# Reshaping a minibinder against a RelE/ParE family toxin

A tyrosine sits on a strand of the target, with hydrophobic loop residues nearby and an aspartate next in the chain. The target is a type II toxin-antitoxin system RelE/ParE family toxin from the Parcubacteria group, possibly a single domain of it, and the binder is a 67-residue helical miniprotein.

Target sequence: MYTIKIHQAVKKTLLKYPIQVRRDFEKVVEAFRQNPFTPYIKIKKLEKPLIGYRYKMHPYRIAYTVNTETKTVYIYDFFHRGRGYR

Starting binder: SEEEEDEELRERANRFKDAMFEIVKDEAKAAGLSEEEIKEAFARLEKEFGEFMPELIEQMRKDDEDD

All structures and changes in binding described here are computed, and none has been checked by experiment.

That tyrosine is Tyr76. The binder's first helix lies across it and the neighboring Asp77, while its second helix covers the target's Pro49 and Leu50. The binder's acidic tail reaches the target's Lys44, Arg54 and Arg81. Every swap is made in the binder, and each variant is compared with its parent, the best design up to that point.

## F16Y and A19S

When F16Y and A19S are introduced, predicted binding improves greatly. Like the phenylalanine it replaces, Tyr16 rests against the target's Leu50 and Tyr76, but it also hydrogen-bonds to the backbone of Ile51. Ser19, one helical turn along, keeps alanine's contact with Tyr76 and loses the one with Tyr74. The hydrogen bond is a tempting explanation, but this variant cannot separate the swaps. It becomes the parent.

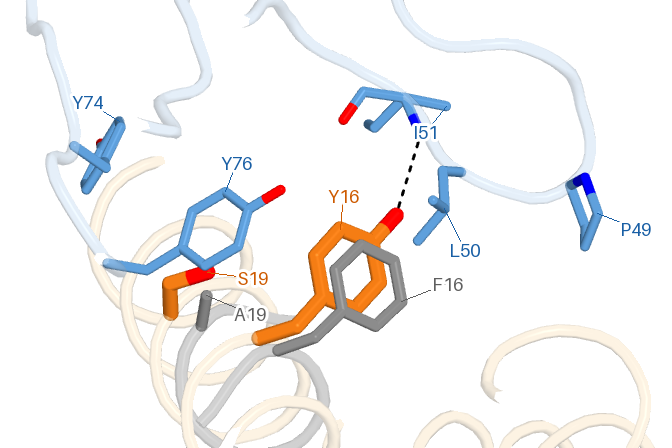
F16Y and A19S beside the target's Leu50, Ile51, Tyr74 and Tyr76, with old side chains gray, new ones orange and target residues blue. Dashes in these pictures mark polar contacts in a single prediction; the discussion ignores those that don't recur across predictions.

## E5Y and K47R

With E5Y and K47R, predicted binding comes out stronger than the parent's. Glu5, early in the first helix, had no lasting partner, whereas Tyr5 lies against the target's Arg83. Aromatic rings often pair well with arginine, which may help here. Position 47, in the second helix, stays off the target with either side chain. Both swaps are carried forward.

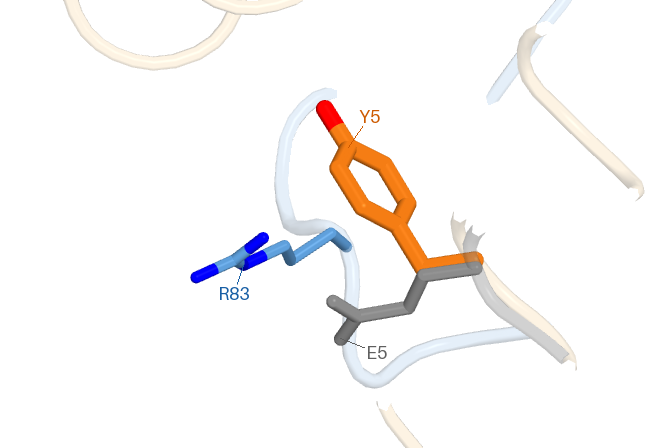
E5Y beside the target's Arg83.

## R15E and M20D

Once R15E and M20D are made, the binder is expected to hold the target much more loosely. Arg15 touched the target's His7 and Ala9, hydrogen-bonded to the Tyr76 backbone and formed a salt bridge with Asp77. Glu15 keeps none of this. Asp20 puts a charge against the target's Ile51 and loses methionine's contact with Thr65. The pose shifts, and the binder's Arg12 also leaves Asp77, plausibly because the reversed charge at 15 repels that aspartate. The parent is kept.

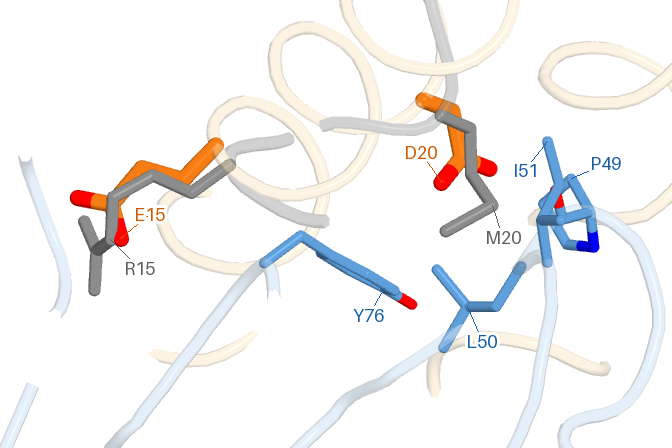
R15E and M20D near the target's Leu50, Ile51 and Tyr76, with the parent overlaid on the variant's pose.

## Y16W, E22T and D67N

The variant carrying Y16W, E22T and D67N is classed as strongly affinity-reducing in the prediction, and is dropped. It cannot be placed reliably, so only the parent's contacts offer clues. Tryptophan may be too bulky for the space by the target's Leu50 and Tyr76. The other swaps remove charges that paired with the target: Glu22 with Lys5, and the terminal Asp67 with Arg61 and Arg81.

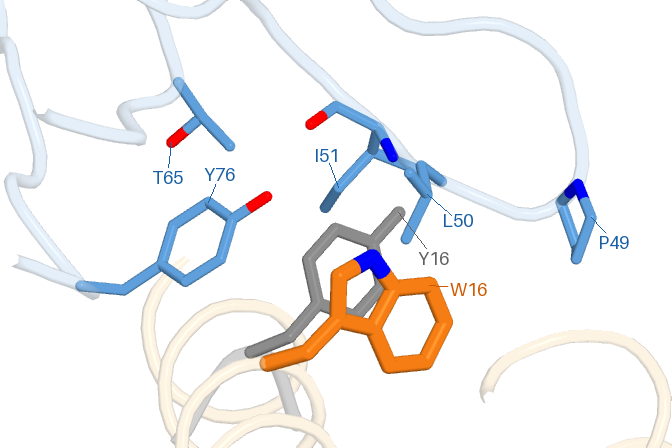
Y16W with the target's Leu50, Ile51, Thr65 and Tyr76.

## E2R and Y16E

For the E2R and Y16E variant, computed binding strength shrinks sharply, and again no trustworthy pose emerges. Arg2 puts a positive charge where glutamate paired with the target's Arg83. Glu16 replaces the ring against Leu50 and Tyr76 with a carboxylate, which is costly to bury. Either could be responsible, and neither is retained.

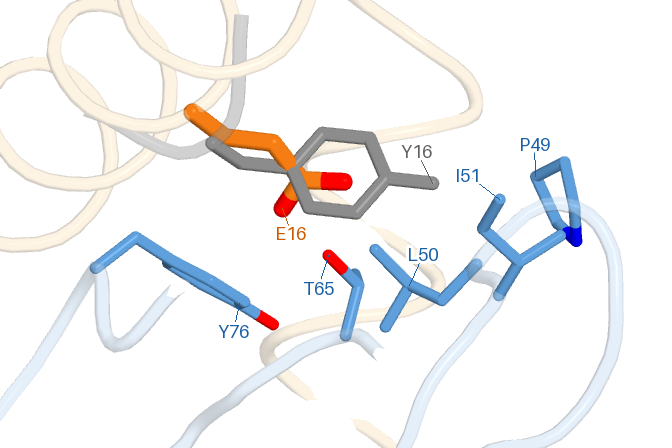
Y16E near the target's Leu50, Ile51 and Tyr76, with the variant overlaid on the parent's pose.

## E8W and R15H

If the binder takes on E8W and R15H, its engagement with the target will likely be severely impaired. Trp8 trades a salt bridge with the target's Arg86 for contact with Phe79 and Gly82. His15 still touches His7 and Ala9, but loses the bonds to Asp77 and the Tyr76 backbone. Histidine is shorter than arginine and mostly uncharged, so touching this patch may not be enough without the polar links. The parent stands.

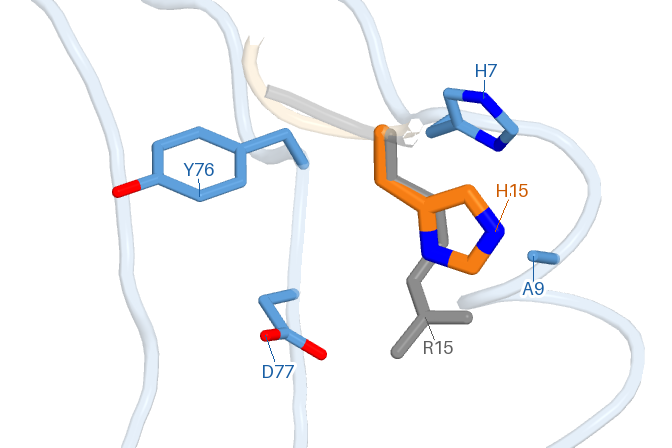
R15H among the target's His7, Ala9, Tyr76 and Asp77.

## E22Y and D63E

When E22Y and D63E enter the parent, predicted binding declines steeply. Tyr22 stays against the target's Tyr74 and touches Lys5, but cannot form glutamate's salt bridge. Late in the second helix, the longer Glu63 keeps its bridge to the target's Lys44, reaches Leu46 and Glu47, and trades its bridge to Arg54 for a backbone hydrogen bond. These modest changes do not readily explain so large a drop. The variant is discarded.

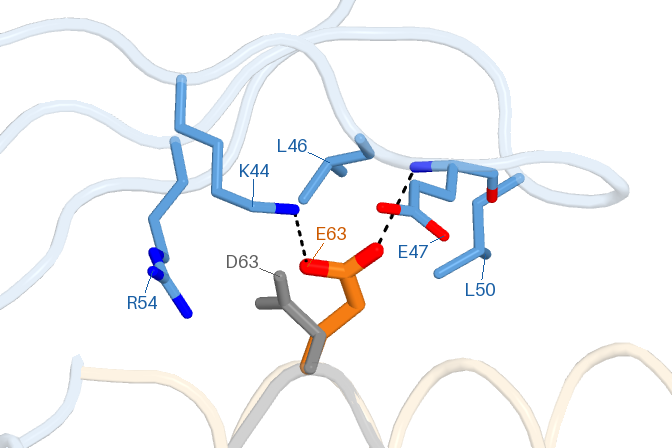
D63E among the target's Lys44, Leu46, Glu47 and Arg54.

## E27V, A30K and A31R

With E27V, A30K and A31R, modelled binding is stronger than for the parent. These positions lie at the far end of the first helix. Glu27 hydrogen-bonded to the target's Asn67 but sat near the like-charged Glu69, and Val27 only grazes that region. Where the alanines had no steady partner, Lys30 meets the target's Glu69 and Thr70, and Arg31 forms a salt bridge with Glu69. Replacing repulsion with attraction probably accounts for the gain. The three swaps together define the new parent.

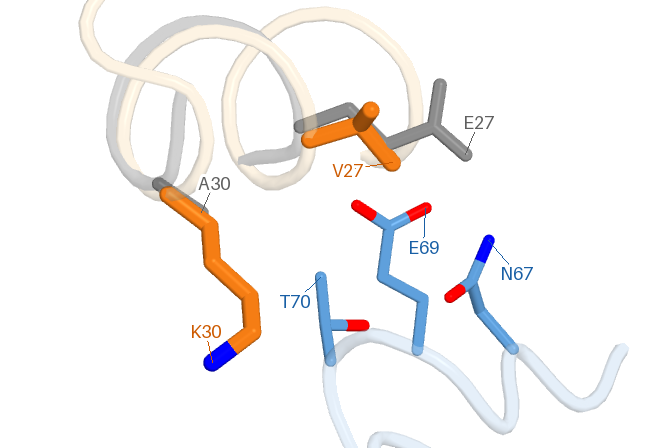
E27V and A30K beside the target's Asn67, Glu69 and Thr70.

## E8D and L56D

Once E8D and L56D are in place, the binder is predicted to bind far more loosely. The shorter Asp8 loses the salt bridge to the target's Arg86. In the second helix, Leu56 covered the target's Pro49 and Leu50, while Asp56 touches only Pro49. A carboxylate probably suits this nonpolar patch poorly. Neither swap is kept.

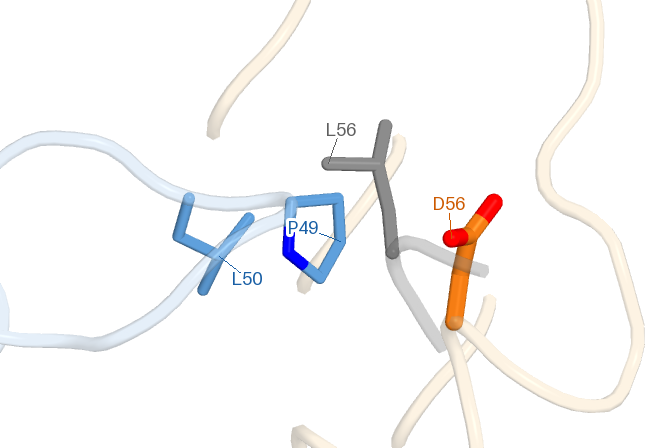
L56D beside the target's Pro49 and Leu50.

## E8D, M20R and L56T

The combination of E8D, M20R and L56T is predicted to be affinity-neutral, so the parent remains. Asp8 does reach the target's Arg86 this time. Arg20 gives up Thr65 and skims Ile51, and Thr56 only brushes Pro49 and Leu50. Since E8D is tolerated here, suspicion for the previous loss falls on Asp56: this patch seems to accept a smaller side chain more readily than a negative one.

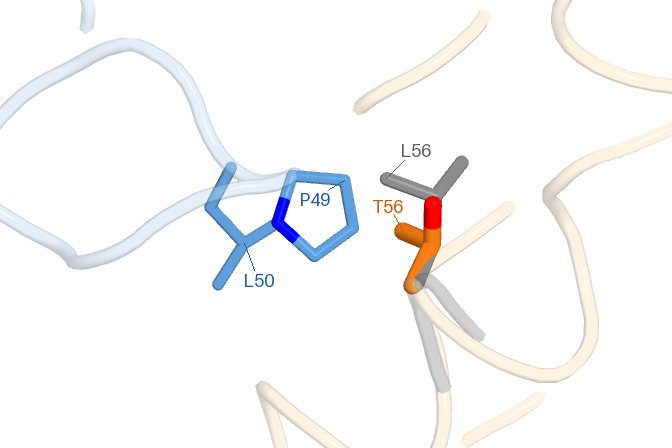
L56T beside the target's Pro49 and Leu50.

## E22Y and D26A

For the E22Y and D26A variant, computed binding strength persists, and the parent is unchanged. Both acids lose their salt bridges to the target's Lys5, and position 26 also loses its hydrogen bond to Tyr74. Tyr22 spreads over the target's Lys5, Thr72 and Tyr74, perhaps compensating, while Ala26 touches Thr70. This tolerance of Tyr22 points toward D63E in the earlier pairing, although the parent differed then.

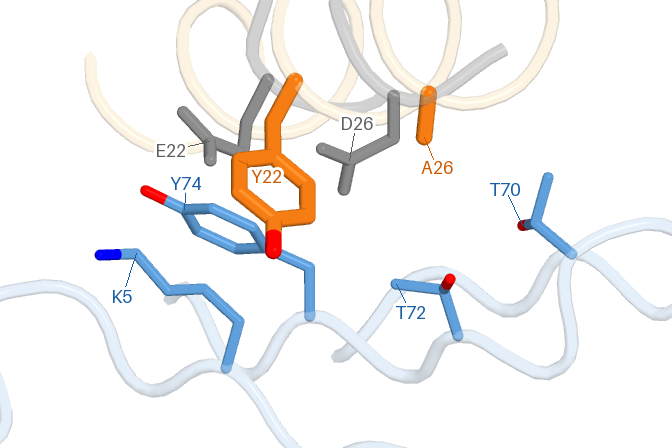
E22Y and D26A with the target's Lys5, Thr70, Thr72 and Tyr74.

## R12E and S19I

If the binder acquires R12E and S19I, its engagement will likely be badly impaired. Arg12 paired with the target's Asp77 and lay against Phe79. Glu12 gains a salt bridge to Arg86 but brings a like charge close to Asp77. Ile19 still touches Tyr76, with more bulk than serine. The pose shifts, and the binder's Arg15 leaves His7 and Ala9. Repulsion, crowding or both may be responsible, and the variant is set aside.

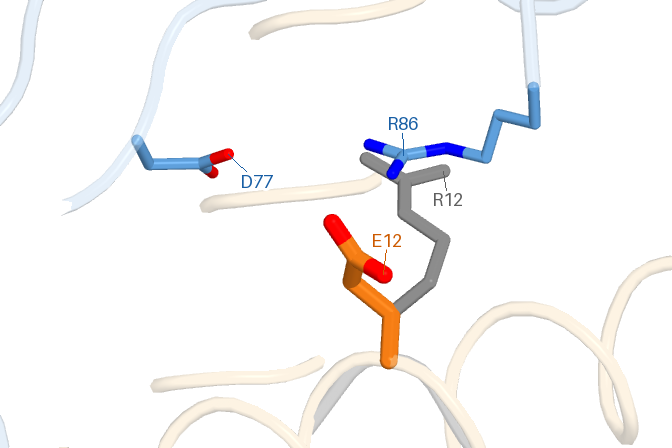
R12E near the target's Asp77 and Arg86, with the parent overlaid on the variant's pose.

## I23M, D26A and E36A

When I23M, D26A and E36A are introduced, predicted binding declines. Met23 contacts the target's Thr65 and Asn67 instead of Tyr74. Ala26 gives up Lys5 and Tyr74, and the binder's Glu22 also loses Lys5. Position 36 makes no lasting contact either way. D26A was tolerated alongside Tyr22, so the loss may reflect thinner coverage of this strand surface without that ring. The parent is retained.

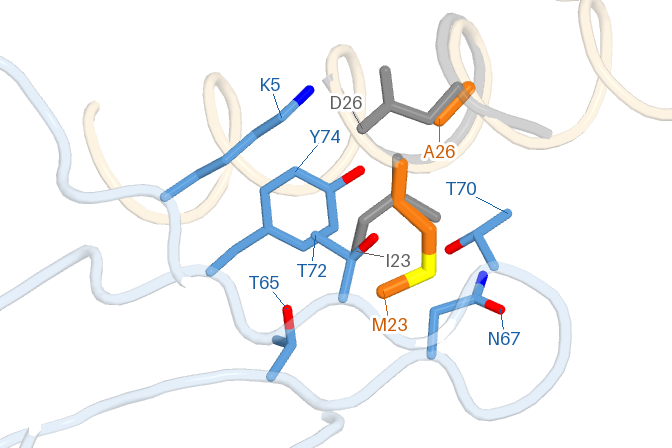
I23M and D26A with the target's Lys5, Thr65, Asn67, Thr70 and Tyr74.

## Y5K and D67N

With Y5K and D67N, predicted binding comes out about equal to the parent's, and neither is adopted. Lys5 of the binder hardly meets the target's Arg83, and the nearby Glu2 and Glu8 lose their salt bridges. Asn67 keeps the tail's backbone hydrogen bond to the target's Arg54 and adds a hydrogen bond to Arg81. The changes may offset each other, or both ends of the binder may simply be forgiving.

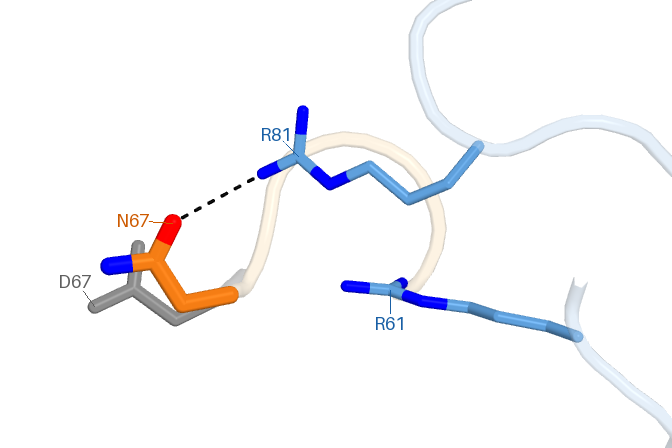
D67N beside the target's Arg61 and Arg81.

## E8Q and S19A

Once E8Q and S19A are made, the binder is expected to bind as before, so the parent stays. Gln8 gives up the salt bridge to the target's Arg86, and Ala19 touches Tyr76 as serine did. Apparently neither the charge at 8 nor the hydroxyl at 19 is essential.

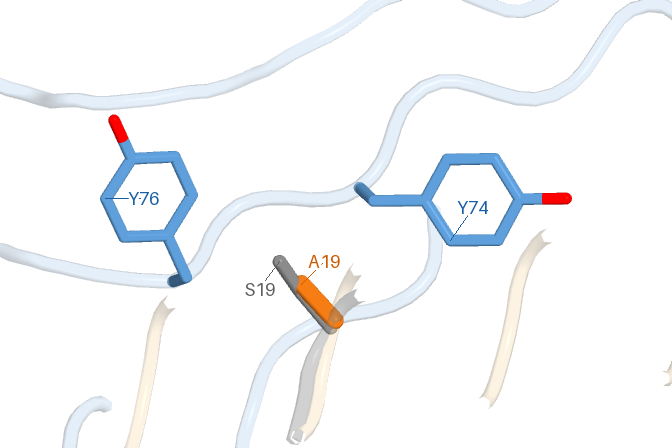
S19A beside the target's Tyr74 and Tyr76.

## Y16F and D63A

The Y16F and D63A variant is classed as affinity-neutral by prediction and does not replace the parent. Phe16 loses the backbone hydrogen bond but nestles among the target's Leu50, Ile51, Thr65 and Tyr76. Ala63 gives up the salt bridge to Arg54, which the binder's Asp64 takes over. Each of the first two swaps has now been reversed, in different company, without evident cost, so their large joint gain has no simple explanation.

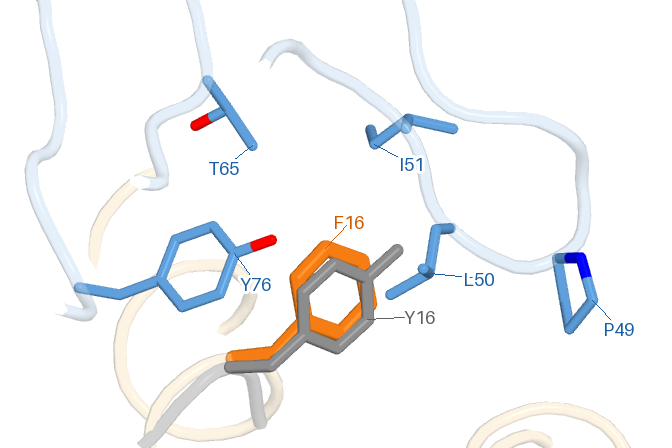
Y16F among the target's Leu50, Ile51, Thr65 and Tyr76.

## The assembled binder

The best design carries E5Y, F16Y, A19S, E27V, A30K, A31R and K47R. It is predicted to bind far better than the starting design, with a confidently modelled interface.

Final binder: SEEEYDEELRERANRYKDSMFEIVKDVAKKRGLSEEEIKEAFARLEREFGEFMPELIEQMRKDDEDD

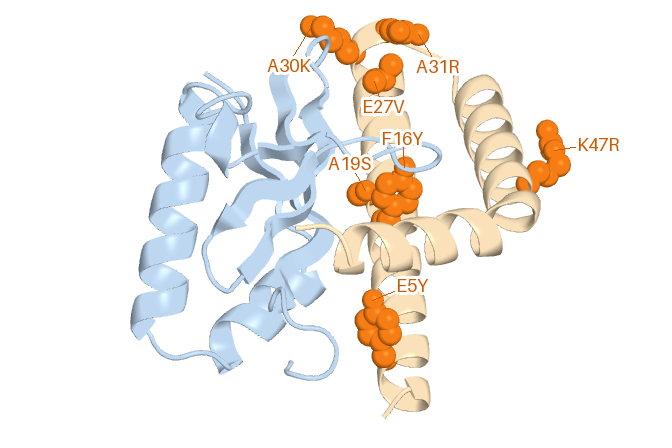
The whole complex, with the target pale blue, the binder pale orange and side chains that differ from the start as orange spheres.

## What the target asks of a binder

Because the swaps came in groups, preferences at single positions are inferences. The predictions favor a core built on the first helix: arginines at 12 and 15 facing the target's Asp77, tyrosine or phenylalanine at 16 against Leu50 and Tyr76, and a small serine or alanine at 19.

Around that core, they favor keeping the target's Lys5 and Tyr74 covered from binder positions 22, 23 and 26. They also favor a neutral residue at 27 with positive ones at 30 and 31, facing the target's Glu69, and leucine or threonine at 56 by Pro49 and Leu50. Binder positions 5, 8 and 67 appear more flexible.

The predictions argue against acids at binder positions 12, 15, 16, 20 and 56, where they would meet Asp77 or nonpolar surface. More tentatively, they disfavor histidine at 15, tryptophan at 16, a bulky residue at 19 and glutamate at 63.